Nanobody variants against an Acidaminococcus excisionase-family protein

Target, an excisionase-family DNA binding domain-containing protein from Acidaminococcus (possibly one domain of it): MIEQKLFSVQQAAREYFCGKISRAKIYQLVQQNQIESIHVGKRILIPESSLDSFCQLNSTVPNREKEVV

Starting nanobody, numbered sequentially along the chain: QVQLQQSGGGLVQAGGSLRLSCAASGRTSIILMDGWFRQAPGKEREFVGGILFFTGKTTYADSVRGRFTISRDDAKATVYLQMNSLKPEDTAVYYCATLVLDLSSGGLRIYRIWGQGTQVTVSS

The predicted pose of the binder on its target:
């Protein structure tokens, strides 16, 4: 990757997720290793690629069989 | 609970076009990504392409890039796969899929759900 935006937790909440996921929940996702982050001292910086990867269908999240409609 | 209902598909001659639809119903979950997979007989299911819900960024498998386009109609909660310049090797059952973040249970649940599948057959 030549260049990539880094988000603070607040920026991820407001800008990436458009307010749909709170700051507190993003901290939780980082703590649970669901979103990869860079820790510089006490600061948490989240690469855009980490947020994109969190949203990918080819993640390690559990599969669910299709539901009967 | 989110449920996915597919439509479209069928038989088409090589060089033709088809549009597949995937309508989501059920609510209260946050959608992270919508996408399409396909499975040809005797082969493993493979990723075709997807669209990130919050950014609109799209990605495509190399085999379909430039020929297939994913779009979304938020008002209808529907994702489309426009398939152009179809080839016999595109013959497969196509599945839409949605990556869901569910916060309603007091915990954190991230899972994929699948549509029922739609046959696409491209004759030479």
């Amino acid at each position: 990757m030549i260049e990539q935006k880094l988000f603070s937790v607040q920026q991820a909440a407001r800008e990436y997720f458009c307010g749909k996921i709170s700051r507190a929940k993003i901290y939780q996702l980082v703590q649970q290793n669901q979103i990869e982050s860079i820790h510089v001292g006490k600061r948490i910086l989240i690469p855009e690629s980490s947020l994109d990867s969190f949203c990918q269908l080819n993640s390690t999240v559990p599969n669910r069989e299709k539901e009967v409609v | 609970q989110v449920q996915l209902q597919q439509s479209g598909g069928g038989l088409v001659q090589a060089g033709g076009s088809l549009r597949l639809s995937c309508a989501a119903s059920g609510r209260t979950s946050i959608i992270l990504m919508d996408g399409w997979f396909r499975q040809a007989p005797g082969k493993e299911r493979e990723f075709v392409g997807g669209i990130l819900f919050f950014t609109g960024k799209t990605t495509y498998a190399d085999s379909v890039r430039g020929r297939f386009t994913i779009s979304r109609d938020d008002a209808k909660a529907t994702v489309y796969l426009q398939m152009n310049s179809l080839k016999p090797e595109d013959t497969a059952v196509y599945y839409c899929a949605t990556l869901v973040l569910d916060l309603s249970s007091g915990g954190l649940r991230i899972y994929r759900i699948w549509g029922q599948g739609t046959q696409v057959t491209v004759s030479s």

All structures and binding changes here were computed, not measured, and reflect how a structure prediction rated each variant's interface.

The first variant carried L99F, in CDR3, where the leucine rested against the target's Gln56 and Leu57. The swap was predicted to be tolerated, with binding about level, and the starting design remained the incumbent. The pose shifted and the phenylalanine met the target's Asn58 and Ser59 instead, apparently trading one set of contacts for a comparable one.

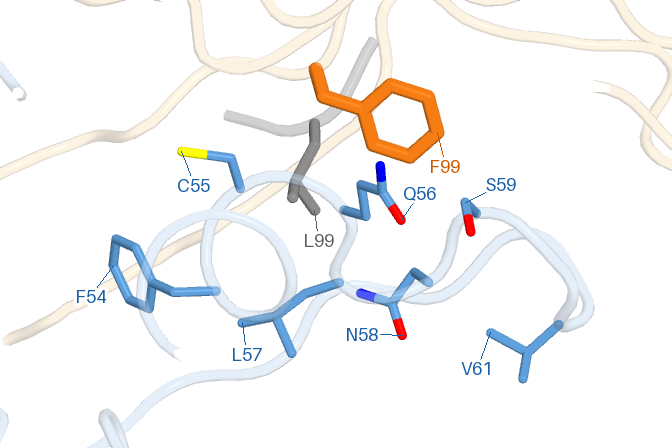
L99F beside target residues Gln56 to Ser59, with the old side chain in gray, the new one in orange and the target in blue. These views use one predicted model apiece and draw its polar contacts as dashes; the text counts only contacts that most of the models share.

D34P+L108F changed a CDR1 aspartate with no steady target contact and a CDR3 leucine that touched the target's Leu29 and Gln34. Predicted affinity decreased, and the complex could not be placed reliably. Proline may have distorted CDR1, or the aromatic ring may have crowded the leucine's site, but the two effects could not be separated.

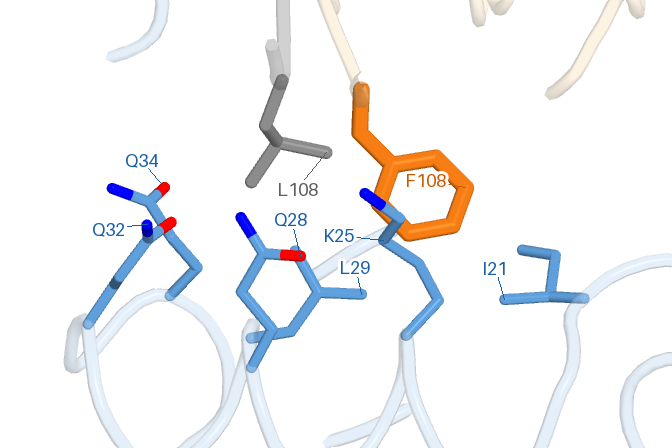
L108F laid onto the earlier pose, near the target's Leu29, Gln32 and Gln34.

L52E replaced a CDR2 leucine lying against the target's Asp52 and Cys55. The modelled interaction got weaker, and no dependable pose emerged. A likely reason is that glutamate gave up the leucine's nonpolar fit while bringing a negative charge close to the target's aspartate.

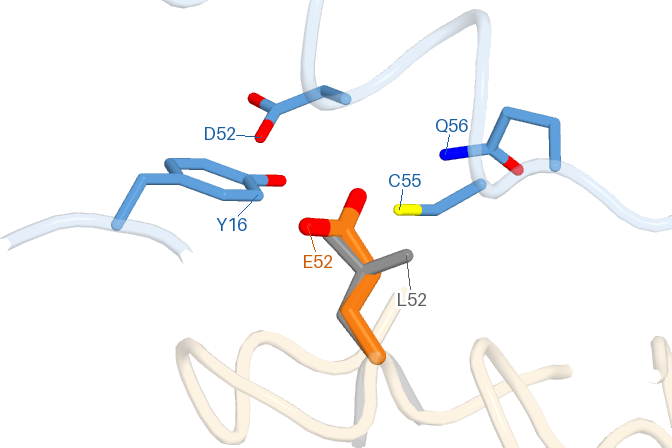
L52E overlaid on the earlier pose, with the target's Asp52 and Cys55.

R109K altered a CDR3 arginine that had no lasting contact with the target. Computed binding went up, and this variant became the incumbent. The lysine kept the positive charge and made no steady contact either, so the contacts did not explain the gain.

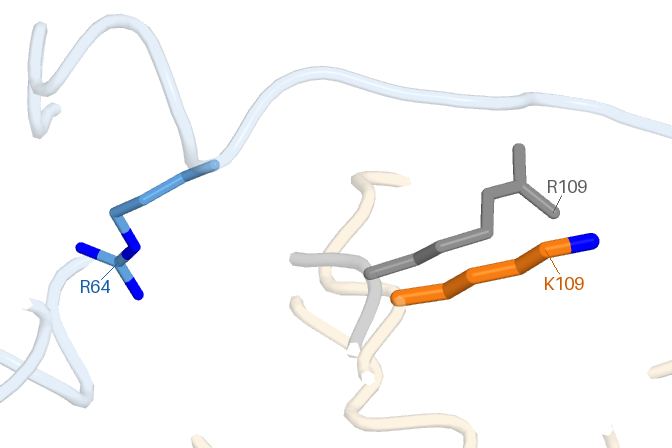
R109K shown with the target's Arg64.

R112L, also in CDR3, removed an arginine that lay along the target's Leu57 and hydrogen-bonded to its backbone. The swap was predicted to be damaging, and the binding arrangement became uncertain. Leucine can offer nonpolar contact, but its side chain cannot donate a hydrogen bond, which was probably the important loss.

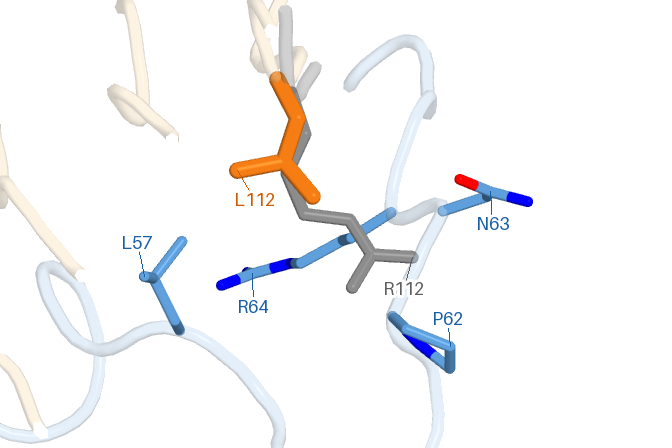
R112L near the target's Leu57, Asn63 and Arg64.

L32V shortened a CDR1 leucine nestled against the target's Phe54 and Cys55. Predicted affinity decreased sharply, with no trustworthy pose. Valine is also hydrophobic but is a carbon shorter and branches next to the backbone, so this patch seemed to need leucine's reach and shape.

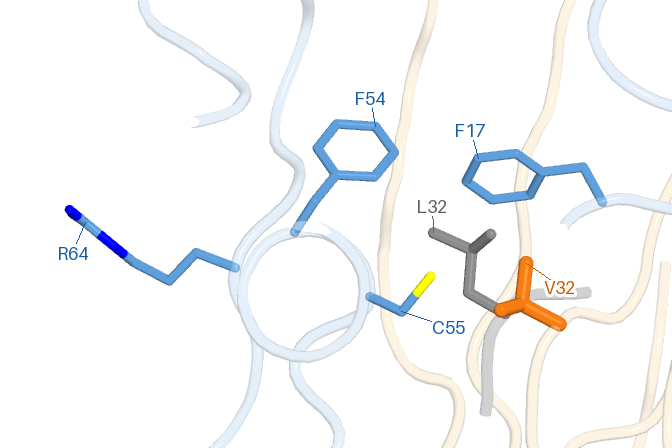
L32V with the target's Phe17, Phe54 and Cys55.

L52T returned to the binder leucine that covered the target's Asp52 and Cys55. Computed binding went down steeply, and the model settled on no clear arrangement. Threonine is uncharged, so repulsion could not be the whole story at this position. The loss of leucine's hydrophobic bulk fitted both results better.

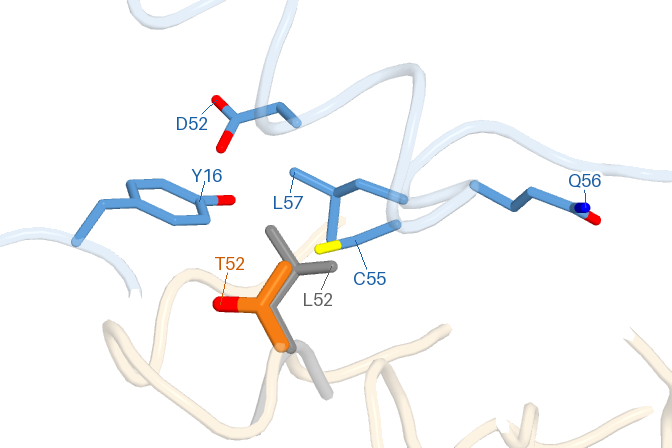
L52T beside the target's Tyr16, Asp52 and Cys55.

R112V put valine in place of the binder arginine that touched the target's Leu57 and bonded to its main chain. The modelled interaction got weaker and the pose was again unreliable. With two nonpolar replacements faring alike, the position appeared to depend on a long side chain able to donate hydrogen bonds.

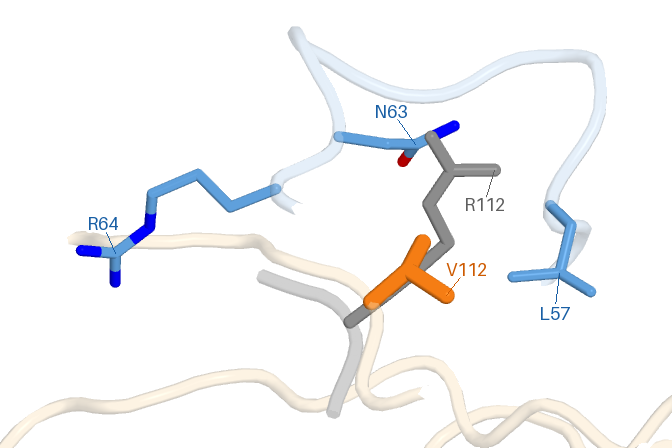
R112V with the target's Leu57, Asn63 and Arg64.

I110P changed a CDR3 isoleucine in contact with the target's Phe54 and Arg64. It was predicted to be advantageous and joined R109K in the incumbent. Proline kept only the Phe54 contact, and the binder's Leu101 left the target's Ile21. However, the binder's Ala97 now met the target's Leu57, and its Leu108 gained a backbone hydrogen bond to the target's Gln34. Proline restricts backbone rotation and may have held the loop in a shape that suited these contacts.

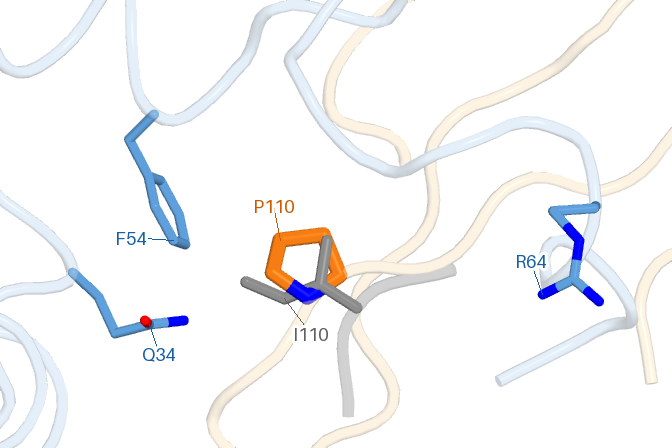
I110P among the target's Gln34, Phe54 and Arg64.

A97Y enlarged the CDR3 alanine that had just come to touch the target's Leu57. Predicted affinity decreased greatly. The tyrosine found no steady partner, the binder's Met33 and Phe37 both lost Leu57, and its Phe47 moved from the target's Asn58 to Ser59. The large ring probably took up the space where Leu57 had sat.

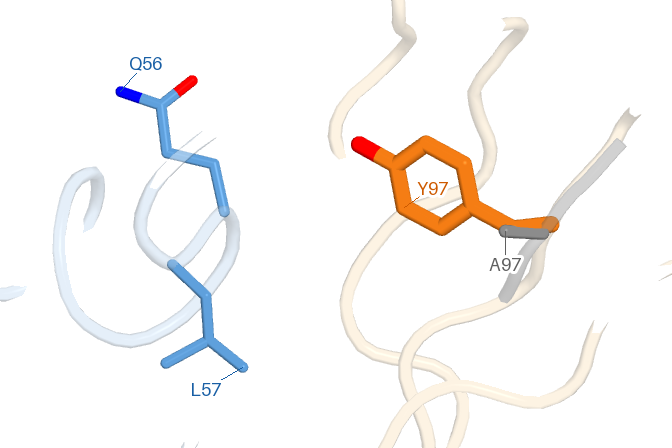
A97Y next to the target's Gln56 and Leu57.

L52V tried a smaller hydrophobic residue at the CDR2 leucine touching the target's Asp52 and Cys55. Computed binding went down. Valine reached only Cys55, and the backbone hydrogen bond from the binder's Leu108 to the target's Gln34 disappeared. Taken with glutamate and threonine, this suggested that the site needed both leucine's nonpolar character and its length.

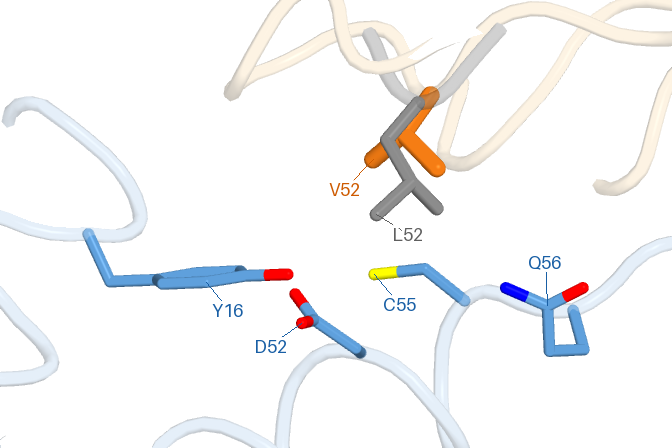
L52V with the target's Asp52, Cys55 and Gln56.

M33V replaced a CDR1 methionine stretched along the target's Cys55, Gln56 and Leu57. The modelled interaction got much weaker. Valine kept Cys55 and Leu57, but the pose shifted: the binder's Phe37 lost the target's Leu57, its Leu52 lost Asp52 and its Thr55 lost Tyr16, with new contacts elsewhere failing to compensate. A branched, purely nonpolar side chain may have fitted awkwardly against this stretch of target backbone.

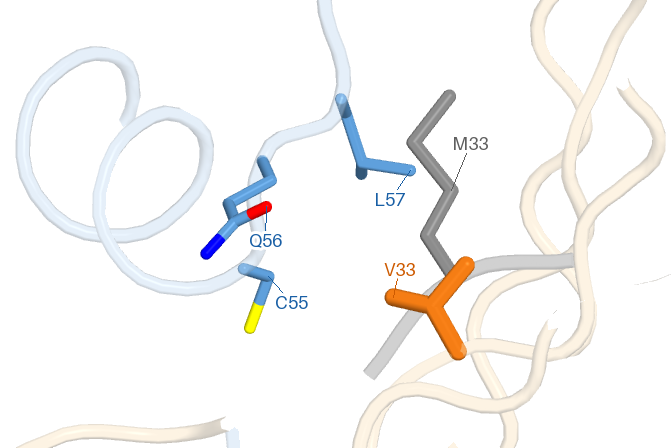
M33V alongside the target's Cys55, Gln56 and Leu57.

L99Q made a polar swap at the CDR3 leucine, which by then contacted the target's Cys55, Gln56 and Leu57. Predicted affinity was essentially unchanged, and the incumbent stayed. Glutamine still touched Leu57 and hydrogen-bonded to the backbone of Gln56, while the binder's Leu108 lost its bond to the target's Gln34. Gains and losses seemed to cancel at a position that had also accepted phenylalanine.

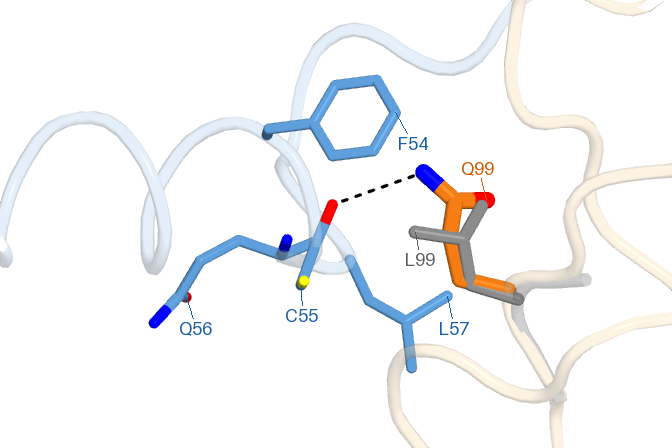
L99Q near target residues Phe54 to Leu57.

Y111K swapped a CDR3 tyrosine that had no steady target contact at that stage. It was predicted to be damaging. Lysine made no steady contact either, yet the pose moved. The target's Leu57 left the binder's Phe37 and Ala97 for its Leu52 and Thr59, and the binder's Met33 lost the target's Cys55. The effect looked indirect, perhaps because tyrosine helped support the shape of CDR3.

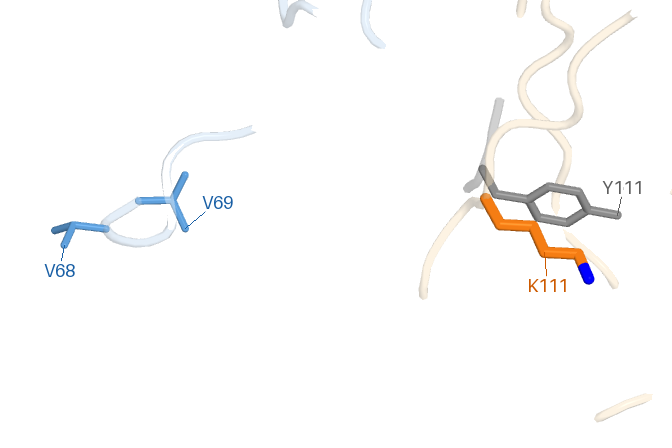
Y111K shown with the target's Val68 and Val69.

F54H changed the CDR2 phenylalanine that sat against the target's Tyr16, Phe17 and Lys20. Computed binding went down markedly, and no credible pose remained. Histidine's ring is smaller and more polar, and likely a poor match for a patch made of two aromatic rings and the hydrocarbon stem of a lysine.

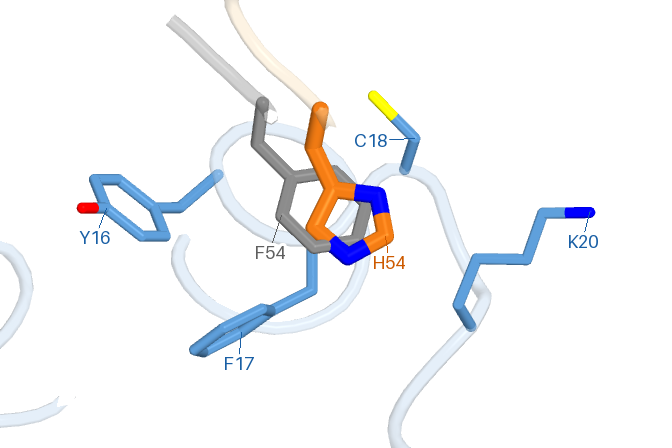
F54H facing the target's Tyr16, Phe17 and Lys20.

I30V+G106Q combined swaps at a CDR1 isoleucine touching the target's Ile21 and a CDR3 glycine that only grazed the target's Lys25. Predicted affinity increased, and both swaps entered the incumbent. Valine retained Ile21, Gln106 made a backbone hydrogen bond to the target's Gln28, and the binder's Phe54 picked up the target's Cys18. The new bond may have helped, but neither swap was tried alone, so neither could take the credit.

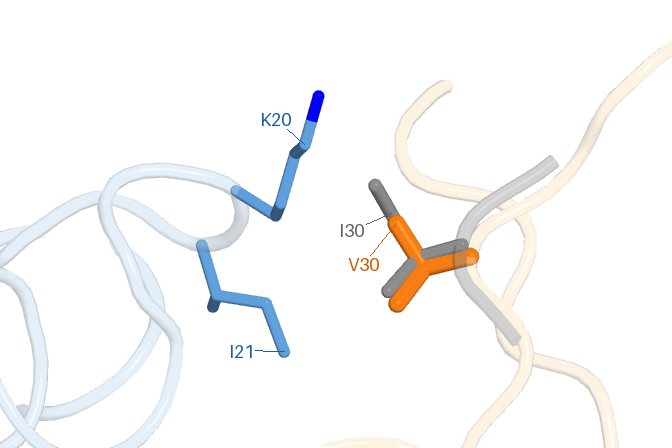
I30V beside the target's Lys20 and Ile21.

Y111W placed a larger ring at the CDR3 tyrosine, which now leaned on the target's Arg64. The swap was predicted to be severely damaging. Tryptophan held no steady contact and the pose shifted, separating the binder's Met33, Phe37 and Phe47 from the target's Cys55, Leu57 and Asn58, respectively. Leu57 again moved toward the binder's Leu52. Since lysine had caused a similar slide, tyrosine's particular shape probably mattered more than aromatic character alone.

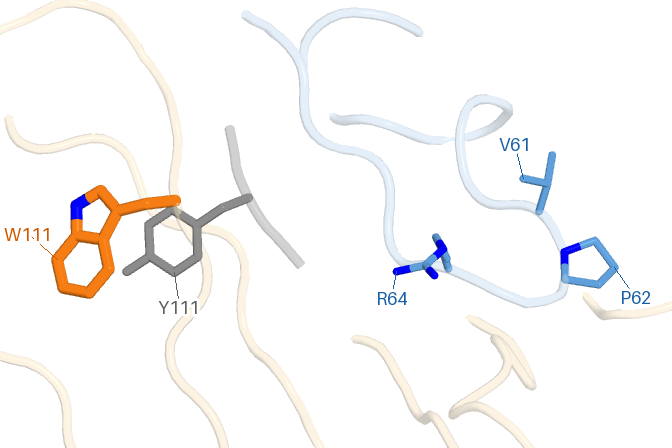
Y111W near the target's Val61, Pro62 and Arg64.

M33S revisited the CDR1 methionine spanning the target's Cys55, Gln56 and Leu57. The modelled interaction got stronger, and the variant became the incumbent. Serine hydrogen-bonded to the backbone of both Cys55 and Leu57. The binder's Leu52 added contact with the target's Gln56 and its Lys57 with Asp52, while its Phe54 gained contact with Tyr16 and let go of Cys18. Unlike valine, serine could pair with exposed main chain through a small hydroxyl group, which plausibly explained their opposite results.

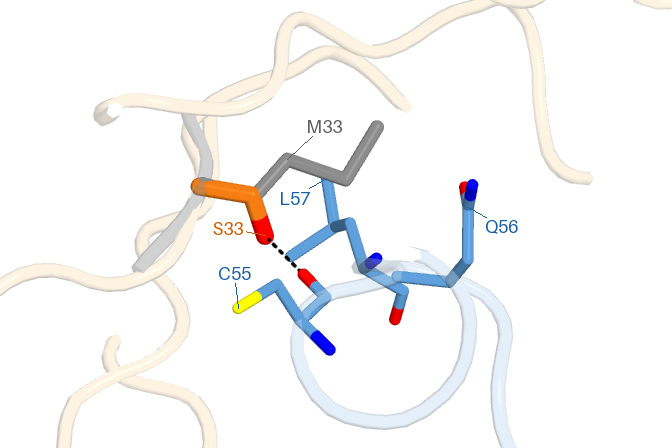
M33S against the target's Cys55, Gln56 and Leu57.

The best design overall carried I30V+M33S+G106Q+R109K+I110P. Its interface was modelled with confidence, and its predicted binding was far stronger than that of the starting nanobody.

Final sequence: QVQLQQSGGGLVQAGGSLRLSCAASGRTSVILSDGWFRQAPGKEREFVGGILFFTGKTTYADSVRGRFTISRDDAKATVYLQMNSLKPEDTAVYYCATLVLDLSSQGLKPYRIWGQGTQVTVSS

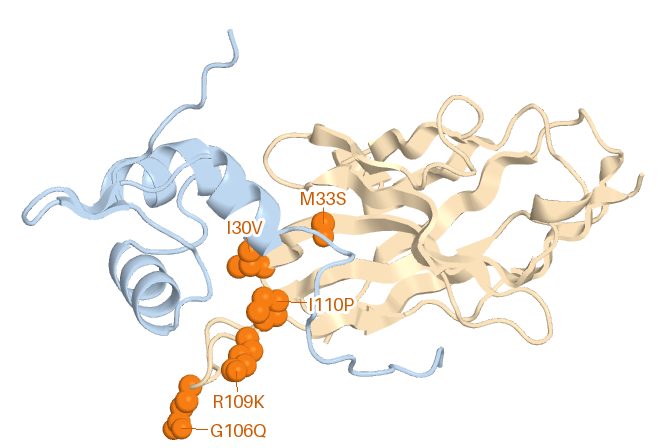
The whole final complex, with the target in pale blue, the binder in pale orange and side chains that differ from the start as orange spheres.

For this target, the predictions favored well-fitted hydrophobic side chains at three binder positions: Leu32 against the target's Phe54 and Cys55, Leu52 against its Asp52 and Cys55, and Phe54 against its Tyr16, Phe17 and Lys20. Every smaller or more polar replacement tried there lowered computed binding. Nearby, the binder's Lys57 formed salt bridges with the target's Glu48 and Asp52, though it was never varied.

The target's Leu57 was the other focus. The predictions favored surrounding it with the binder's Phe37, Phe47 and a small Ala97, and bonding to its backbone through Ser33 and Arg112. That arginine also reached the target's Val61, Asn63 and Arg64 in the final model. Elsewhere in CDR3, the preferred residues were Lys109, Pro110 and Tyr111, and the binder's Leu103, Gln106, Gly107 and Leu108 made backbone hydrogen bonds to the target's Lys25, Gln28, Gln32 and Gln34. Val30 and Gln106 were supported only as a pair, and binder position 99 accepted aliphatic, aromatic or polar side chains.

Beyond preserving the three hydrophobic positions, the predictions argued against a bulky ring at binder position 97, valine at 33, nonpolar substitutes for Arg112, lysine or tryptophan at 111, and the combination D34P+L108F.